The target is an RNA-binding S4 domain-containing protein from Pseudomonadota, possibly a single domain of it.

Target sequence: MRLDLFLKFARLFKRRSLAQEVVKDGCVTVNDRVAKPGTPLKVGDRIVITLATRRMELEVAAVAGHQPKKEQAGALFTWVSDARTAPPNELEDDF

Starting nanobody (both chains are numbered sequentially): QVQLVESGGGLVQAGGSLRLSCAASGSISIGAVWGWYRQAPGKQRELVAAIDVLDKIDYADSVKGRFTLSRDNAKNTVYLQMNSLKPEDTAVYYCNVYSKTSYWGQGTQVTVSS

Structure prediction before any mutation:
Amino acid sequence: MRLDLFLKFARLFKRRSLAQEVVKDGCVTVNDRVAKPGTPLKVGDRIVITLATRRMELEVAAVAGHQPKKEQAGALFTWVSDARTAPPNELEDDF
Amino acid sequence: QVQLVESGGGLVQAGGSLRLSCAASGSISIGAVWGWYRQAPGKQRELVAAIDVLDKIDYADSVKGRFTLSRDNAKNTVYLQMNSLKPEDTAVYYCNVYSKTSYWGQGTQVTVSS
């Protein structure tokens, strides 16, 4: 299953094109390697998404042929961690 | 280099509405956070609203339900729709783009009279 489709089906991204752009920007690793939008996924793969104020680490739990319903999207993966930093309040002192 | 230009500030009566715009020039990381901050005289600058690439929006509690943040990626612009304005919302409003570093606009004054 393609990485960009998986990210959309899991509802981590609303659109496949957005998932593709985030992956192309180098924000996503699969098993510690910087991924491409077409990177094939299998159950047990580790995905790390690193954004400005959020780092998500997931383990692939299932792959799907079509997008699941919203309440079932979480069944595609298990959370390893979901770390957030406060945006810009920490930067106010360094202003 | 990235430059941010705010617009849409002004004087409005309590209960009124304003729409702020922030347009960026230059290349912005897709993973960056876009936000609005405000600073009233004698106070620290505080977060008003921020949006990430995943469309997760964080609002300050004091503005939740009254302010709406939105983004137009084609125009490299974010908007802050401010409804039901109160005198307490009077401040200079700053646009911010944050990734590893921050870029700030020059600010736009919002004044809400009673």

Every structure and change in binding described here comes from computation, not from measurement.

## Candidate 1

How would V53L+D55Q change the starting nanobody's interaction with the target?

Result: It is predicted to weaken it. In CDR2, V53 rests against the target's L18, V22 and L51, while D55 forms a salt bridge with target K14. Leucine needs more room and glutamine has no charge, so either could be responsible. The variant has no reliable pose, and the starting design stays.

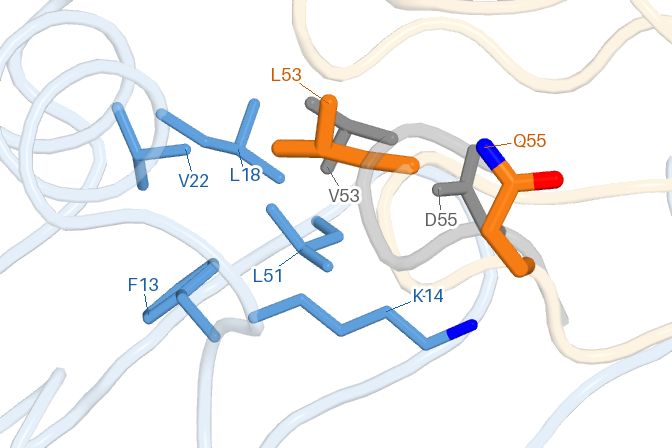
V53L+D55Q beside target F13, K14, L18, V22 and L51, with old side chains gray, new ones orange and target residues blue. The close-ups each come from a single predicted structure, whose polar contacts are dashed; the discussion ignores those that don't recur across predictions.

## Candidate 2

Does L54F+K56Y reduce binding to the target?

Result: No, predicted binding holds. F54 keeps leucine's contacts with target F13 and L51 but loses M56. Y56 still lies against target R84, without lysine's like charge. Elsewhere, binder D52 pairs with R84 and binder Q44 meets target E90, while binder V53 leaves target L51. Gains and losses may cancel, and neither mutation is kept.

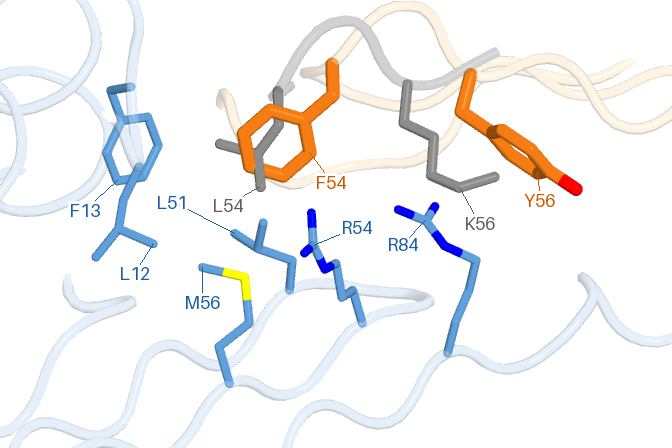
L54F+K56Y with target F13, L51, M56 and R84.

## Candidate 3

Is the S29N variant going to bind the target worse?

Result: No, about equally in the prediction. S29 in CDR1 hydrogen-bonds to D25 on a target helix. Asparagine makes no lasting contact, and binder V53 also slips off target L18. The serine's bond therefore seems dispensable, but the change brings no advantage and is dropped.

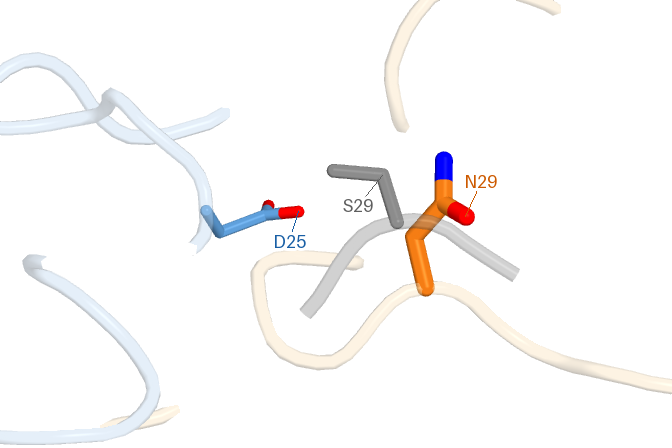
S29N with target D25.

## Candidate 4

Is the effect of I30M+G31K on affinity enhancing, neutral or detrimental?

Result: Detrimental, as modelled. In CDR1, I30 lies along the target's helical E21, V22 and D25, and G31 makes a backbone-to-backbone hydrogen bond with target A52. A long lysine might crowd that close approach, or flexible methionine might fit the helix less well. The new pose is too uncertain to tell, and both are discarded.

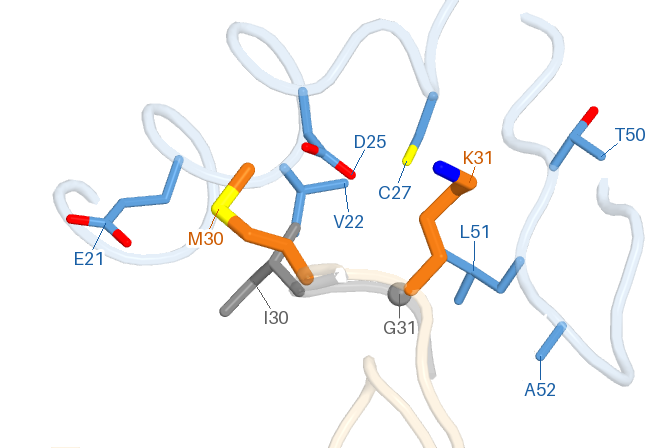
I30M+G31K laid onto the earlier design's pose, with target E21, V22, D25 and A52.

## Candidate 5

Is S29Q+L54G expected to keep, gain or lose binding?

Result: It is likely to lose binding, and no dependable pose emerges. Glycine removes the side chain that covers the target's hydrophobic F13, L51 and M56. Since S29N gave up the bond to target D25 at little cost, L54G is the stronger suspect, though it is not tested alone. The starting design stands.

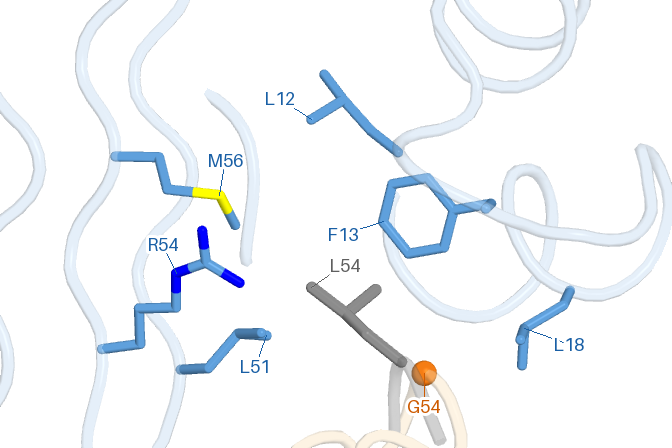
L54G laid onto the earlier design's pose, with target F13, L51 and M56.

## Candidate 6

How would L54I change the interaction?

Result: It would weaken it, according to the prediction, and leaves the placement uncertain. Isoleucine matches leucine in size and hydrophobicity but branches nearer the backbone. Phenylalanine, tolerated in candidate 2, lacks that early branch, which suggests that shape matters against target F13, L51 and M56. L54 stays.

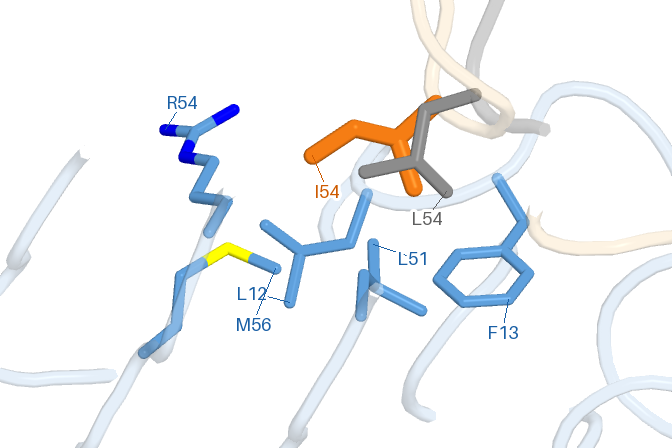
L54I with target F13, L51 and M56.

## Candidate 7

Does I30R+N96L reduce binding?

Result: No, computed binding holds. R30 still lies against target E21 and V22, plausibly through its hydrocarbon stem, and makes a backbone hydrogen bond to D25, but forms no salt bridge. In CDR3, L96 settles against target P88, which asparagine only grazed, while binder L54 loses target M56. Neither mutation is adopted.

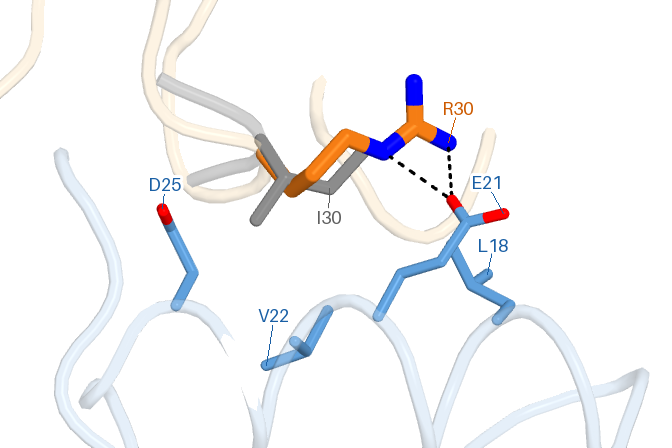
I30R with target E21, V22 and D25.

## Candidate 8

Is G31F+A32S going to bind worse?

Result: No, it is modelled to bind about equally. F31 trades the backbone bond to target A52 for contact with E21, V22 and D25. Binder I30 loses V22 and D25, binder S29 loses its hydrogen bond, and S32 gives up alanine's faint contact with A52. New salt bridges, from binder D52 to target R54 and binder D58 to target R84, may compensate. The pair is not kept.

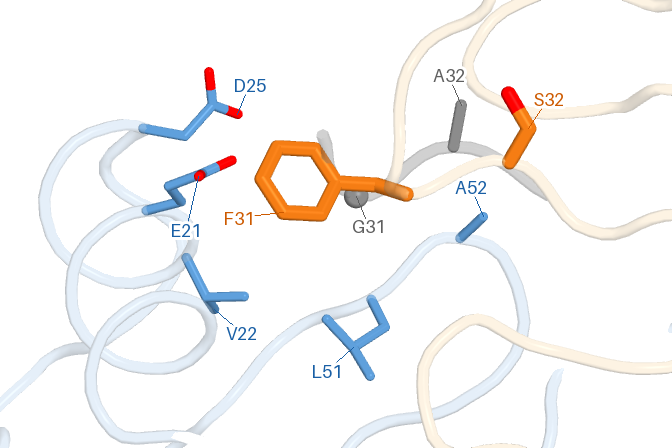
G31F+A32S with target E21, V22, D25 and A52.

## Candidate 9

Is V33T+W34M enhancing, neutral or detrimental?

Result: Enhancing, in the prediction. In CDR1, V33 touches the target's loop residues A52 and T53, whereas T33 touches only T53. Position 34 has no stable target contact before or after, and binder D58 newly meets target P87. Threonine adds a hydroxyl beside a polar partner, but the contacts do not clearly explain the gain or apportion it. Both mutations enter the best design so far.

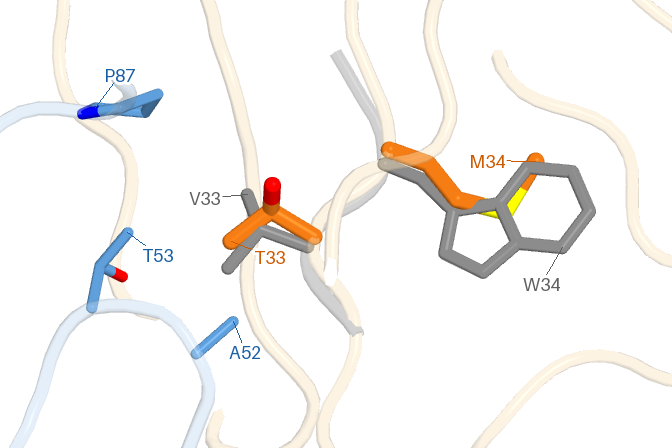
V33T+W34M with target A52, T53 and P87.

## Candidate 10

Is G31L+D52L expected to keep, gain or lose binding?

Result: It is likely to lose a great deal. Binder G31 supplies the backbone bond to target A52, and binder D52 in CDR2 only brushes target T53. The leucines might disturb that bond or remove a useful charge, but without a trustworthy pose the cause stays open. The best design so far remains candidate 9.

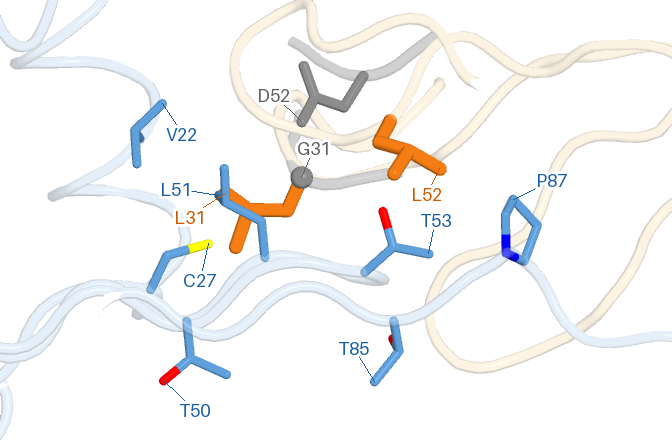
G31L+D52L laid onto the earlier design's pose, with target V22, L51 and T53.

## Candidate 11

How would L54W+Y98Q change the interaction?

Result: It is predicted to weaken it sharply, with no convincing pose. Tryptophan may be too large for L54's place against target F13 and L51. Glutamine removes the CDR3 ring that spans target A52, T53 and P88, and aromatic rings often sit well on proline. Either could be costly, and both are rejected.

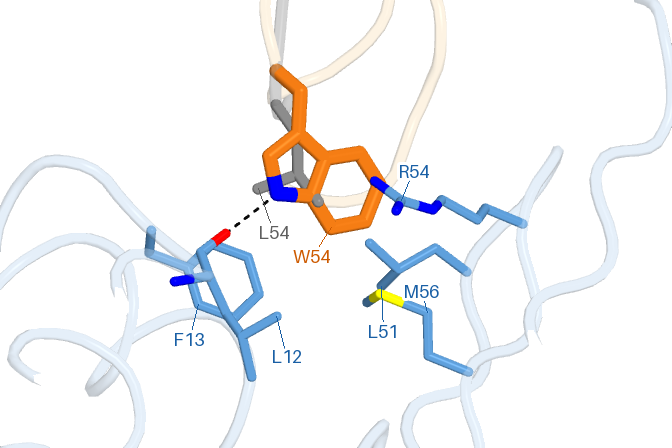
L54W with target F13, L51 and M56.

## Candidate 12

Does T33G+S99I reduce binding?

Result: Yes, predicted binding falls steeply. Glycine removes the side chain touching target T53 and may loosen CDR1. Isoleucine adds bulk in CDR3, where S99 just reaches target A52. The complex cannot be placed reliably, so these remain possibilities, and candidate 9 stays.

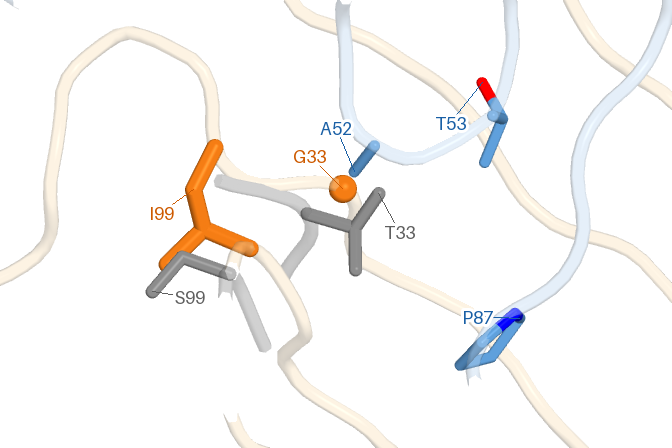
T33G+S99I with target A52, T53 and P87.

## Candidate 13

Is I30K+S102Y going to bind worse?

Result: Yes, much worse in the prediction, and its pose is unresolved. I30 now lies against target L18, V22 and D25, while S102 in CDR3 has no regular partner. Lysine may cover the helix poorly, but arginine was tolerated in candidate 7, so charge alone is an unlikely explanation. The tyrosine could also be responsible. Neither is retained.

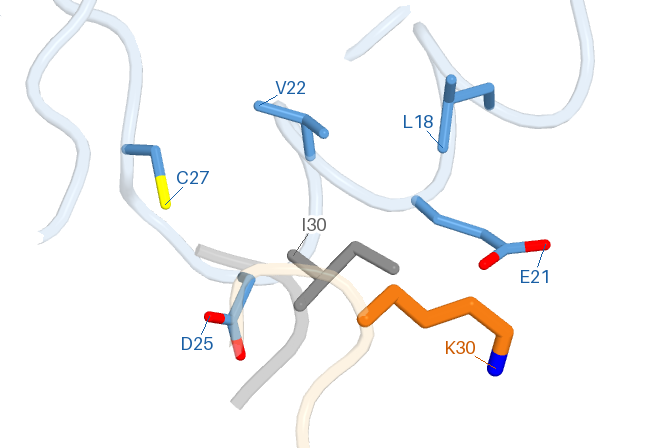
I30K laid onto the earlier design's pose, with target L18, V22 and D25.

## Candidate 14

Is K56D enhancing, neutral or detrimental?

Result: Enhancing, as computed. K56 in CDR2 rests against R84 on a target strand, positive beside positive. Aspartate turns this into a salt bridge. Binder T33 also gains a hydrogen bond to target T53, while binder D58 leaves target P87. Neutral tyrosine brought no net gain in candidate 2, consistent with the opposite charge being what helps. K56D joins the best design so far.

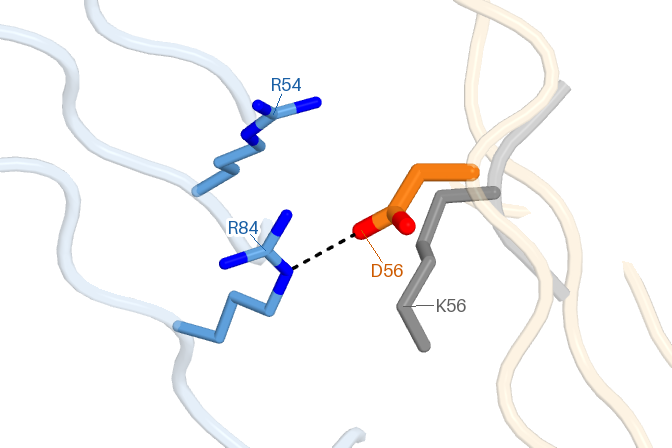
K56D with target R54 and R84.

## Candidate 15

Is G31F+S99T expected to keep, gain or lose binding?

Result: It is likely to lose heavily, and the pose shifts. F31 again abandons the backbone bond to target A52 for E21, V22 and D25, at the expense of binder S29 and I30 contacts. T99, like serine, only skims A52. Binder D56 gains a salt bridge to target R54 and binder Y98 reaches target P87, evidently without making up the loss. G31F was tolerated in candidate 8, so the difference may lie in S99T, the absence of A32S or the mutations adopted since. Candidate 14 stays.

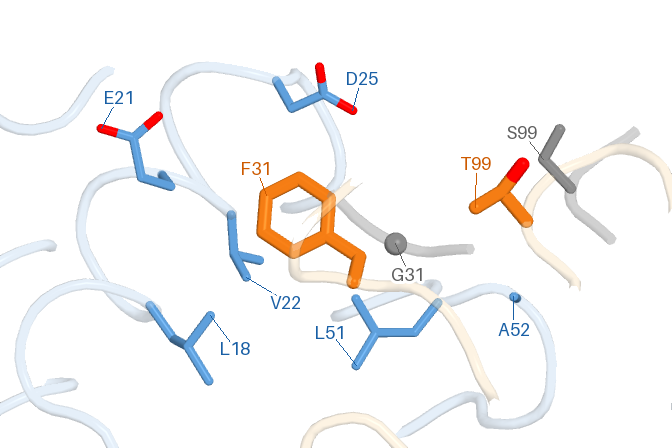
G31F+S99T with target E21, V22, D25 and A52.

## Candidate 16

How would S29D+D58Y change the interaction?

Result: It is predicted to strengthen it. D29 loses serine's hydrogen bond to target D25, and Y58 in CDR2 loses aspartate's faint contact with target P87. Neither holds a steady contact. Instead, binder D56 now lies against target R54 and binder Y98 against P87. The benefit may be indirect, and neither mutation can be credited alone. Both enter the best design so far.

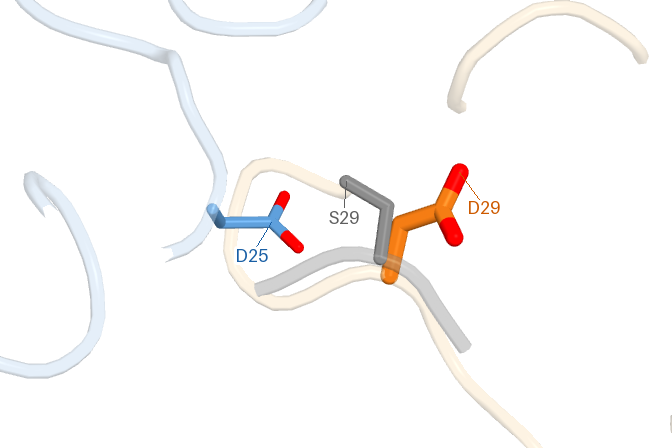
S29D with target D25.

## Candidate 17

Does D52Y reduce binding?

Result: Yes, predicted binding drops greatly, with no reliable pose. Binder D52 only brushes target L51 and R54, so its direct contacts do not explain the loss. The leucine variant in candidate 10 also fared badly, suggesting that this spot needs a small side chain, a negative charge near the target's arginines, or both. D52 stays.

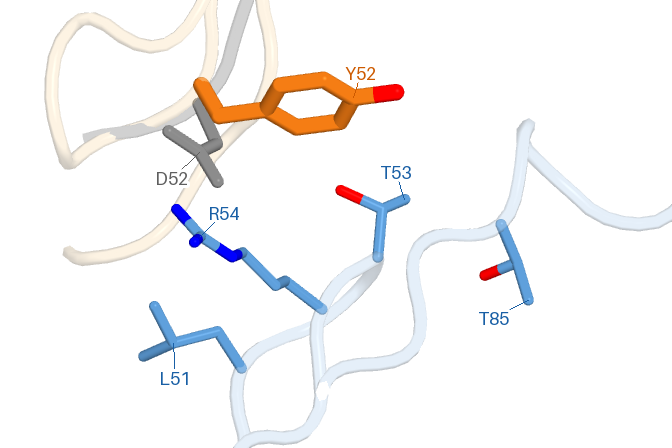
D52Y with target L51, T53 and R54.

## What the target wants

The best design overall is candidate 16, carrying S29D+V33T+W34M+K56D+D58Y. It is predicted to bind far better than the start, with a confidently modelled interface.

Final sequence: QVQLVESGGGLVQAGGSLRLSCAASGSIDIGATMGWYRQAPGKQRELVAAIDVLDDIYYADSVKGRFTLSRDNAKNTVYLQMNSLKPEDTAVYYCNVYSKTSYWGQGTQVTVSS

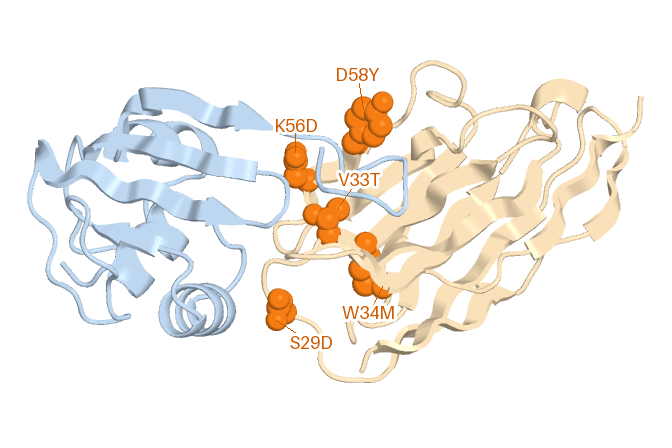
The final complex, with the target pale blue, the binder pale orange and side chains that differ from the start as orange spheres.

The predictions favor well-fitted hydrophobic side chains at binder I30, V53 and L54, covering target V22, L18, L51, F13 and M56. At the target's A52 and T53 loop, they favor G31 for its backbone bond and T33 for a hydrogen bond. Binder Y98 lays an aromatic ring across this loop and target P87 and P88. In the framework, Y37 and L47 hold the target's P87 to N89 stretch and W104 meets L91, though none of these is varied.

Complementary charges complete the modelled interface: binder D55 with target K14, binder D56 with target R84, and binder K75 with target E21. The acid at position 56 is the only improvement isolated to one mutation. Position 29 does not appear to need its bond to target D25.

The predictions argue most directly against isoleucine at binder position 54, tyrosine at 52 and a positive charge at 56. Paired mutations suggest, less firmly, avoiding glycine or tryptophan at 54, added bulk at 31 or 99, and the loss of D55, T33 or Y98.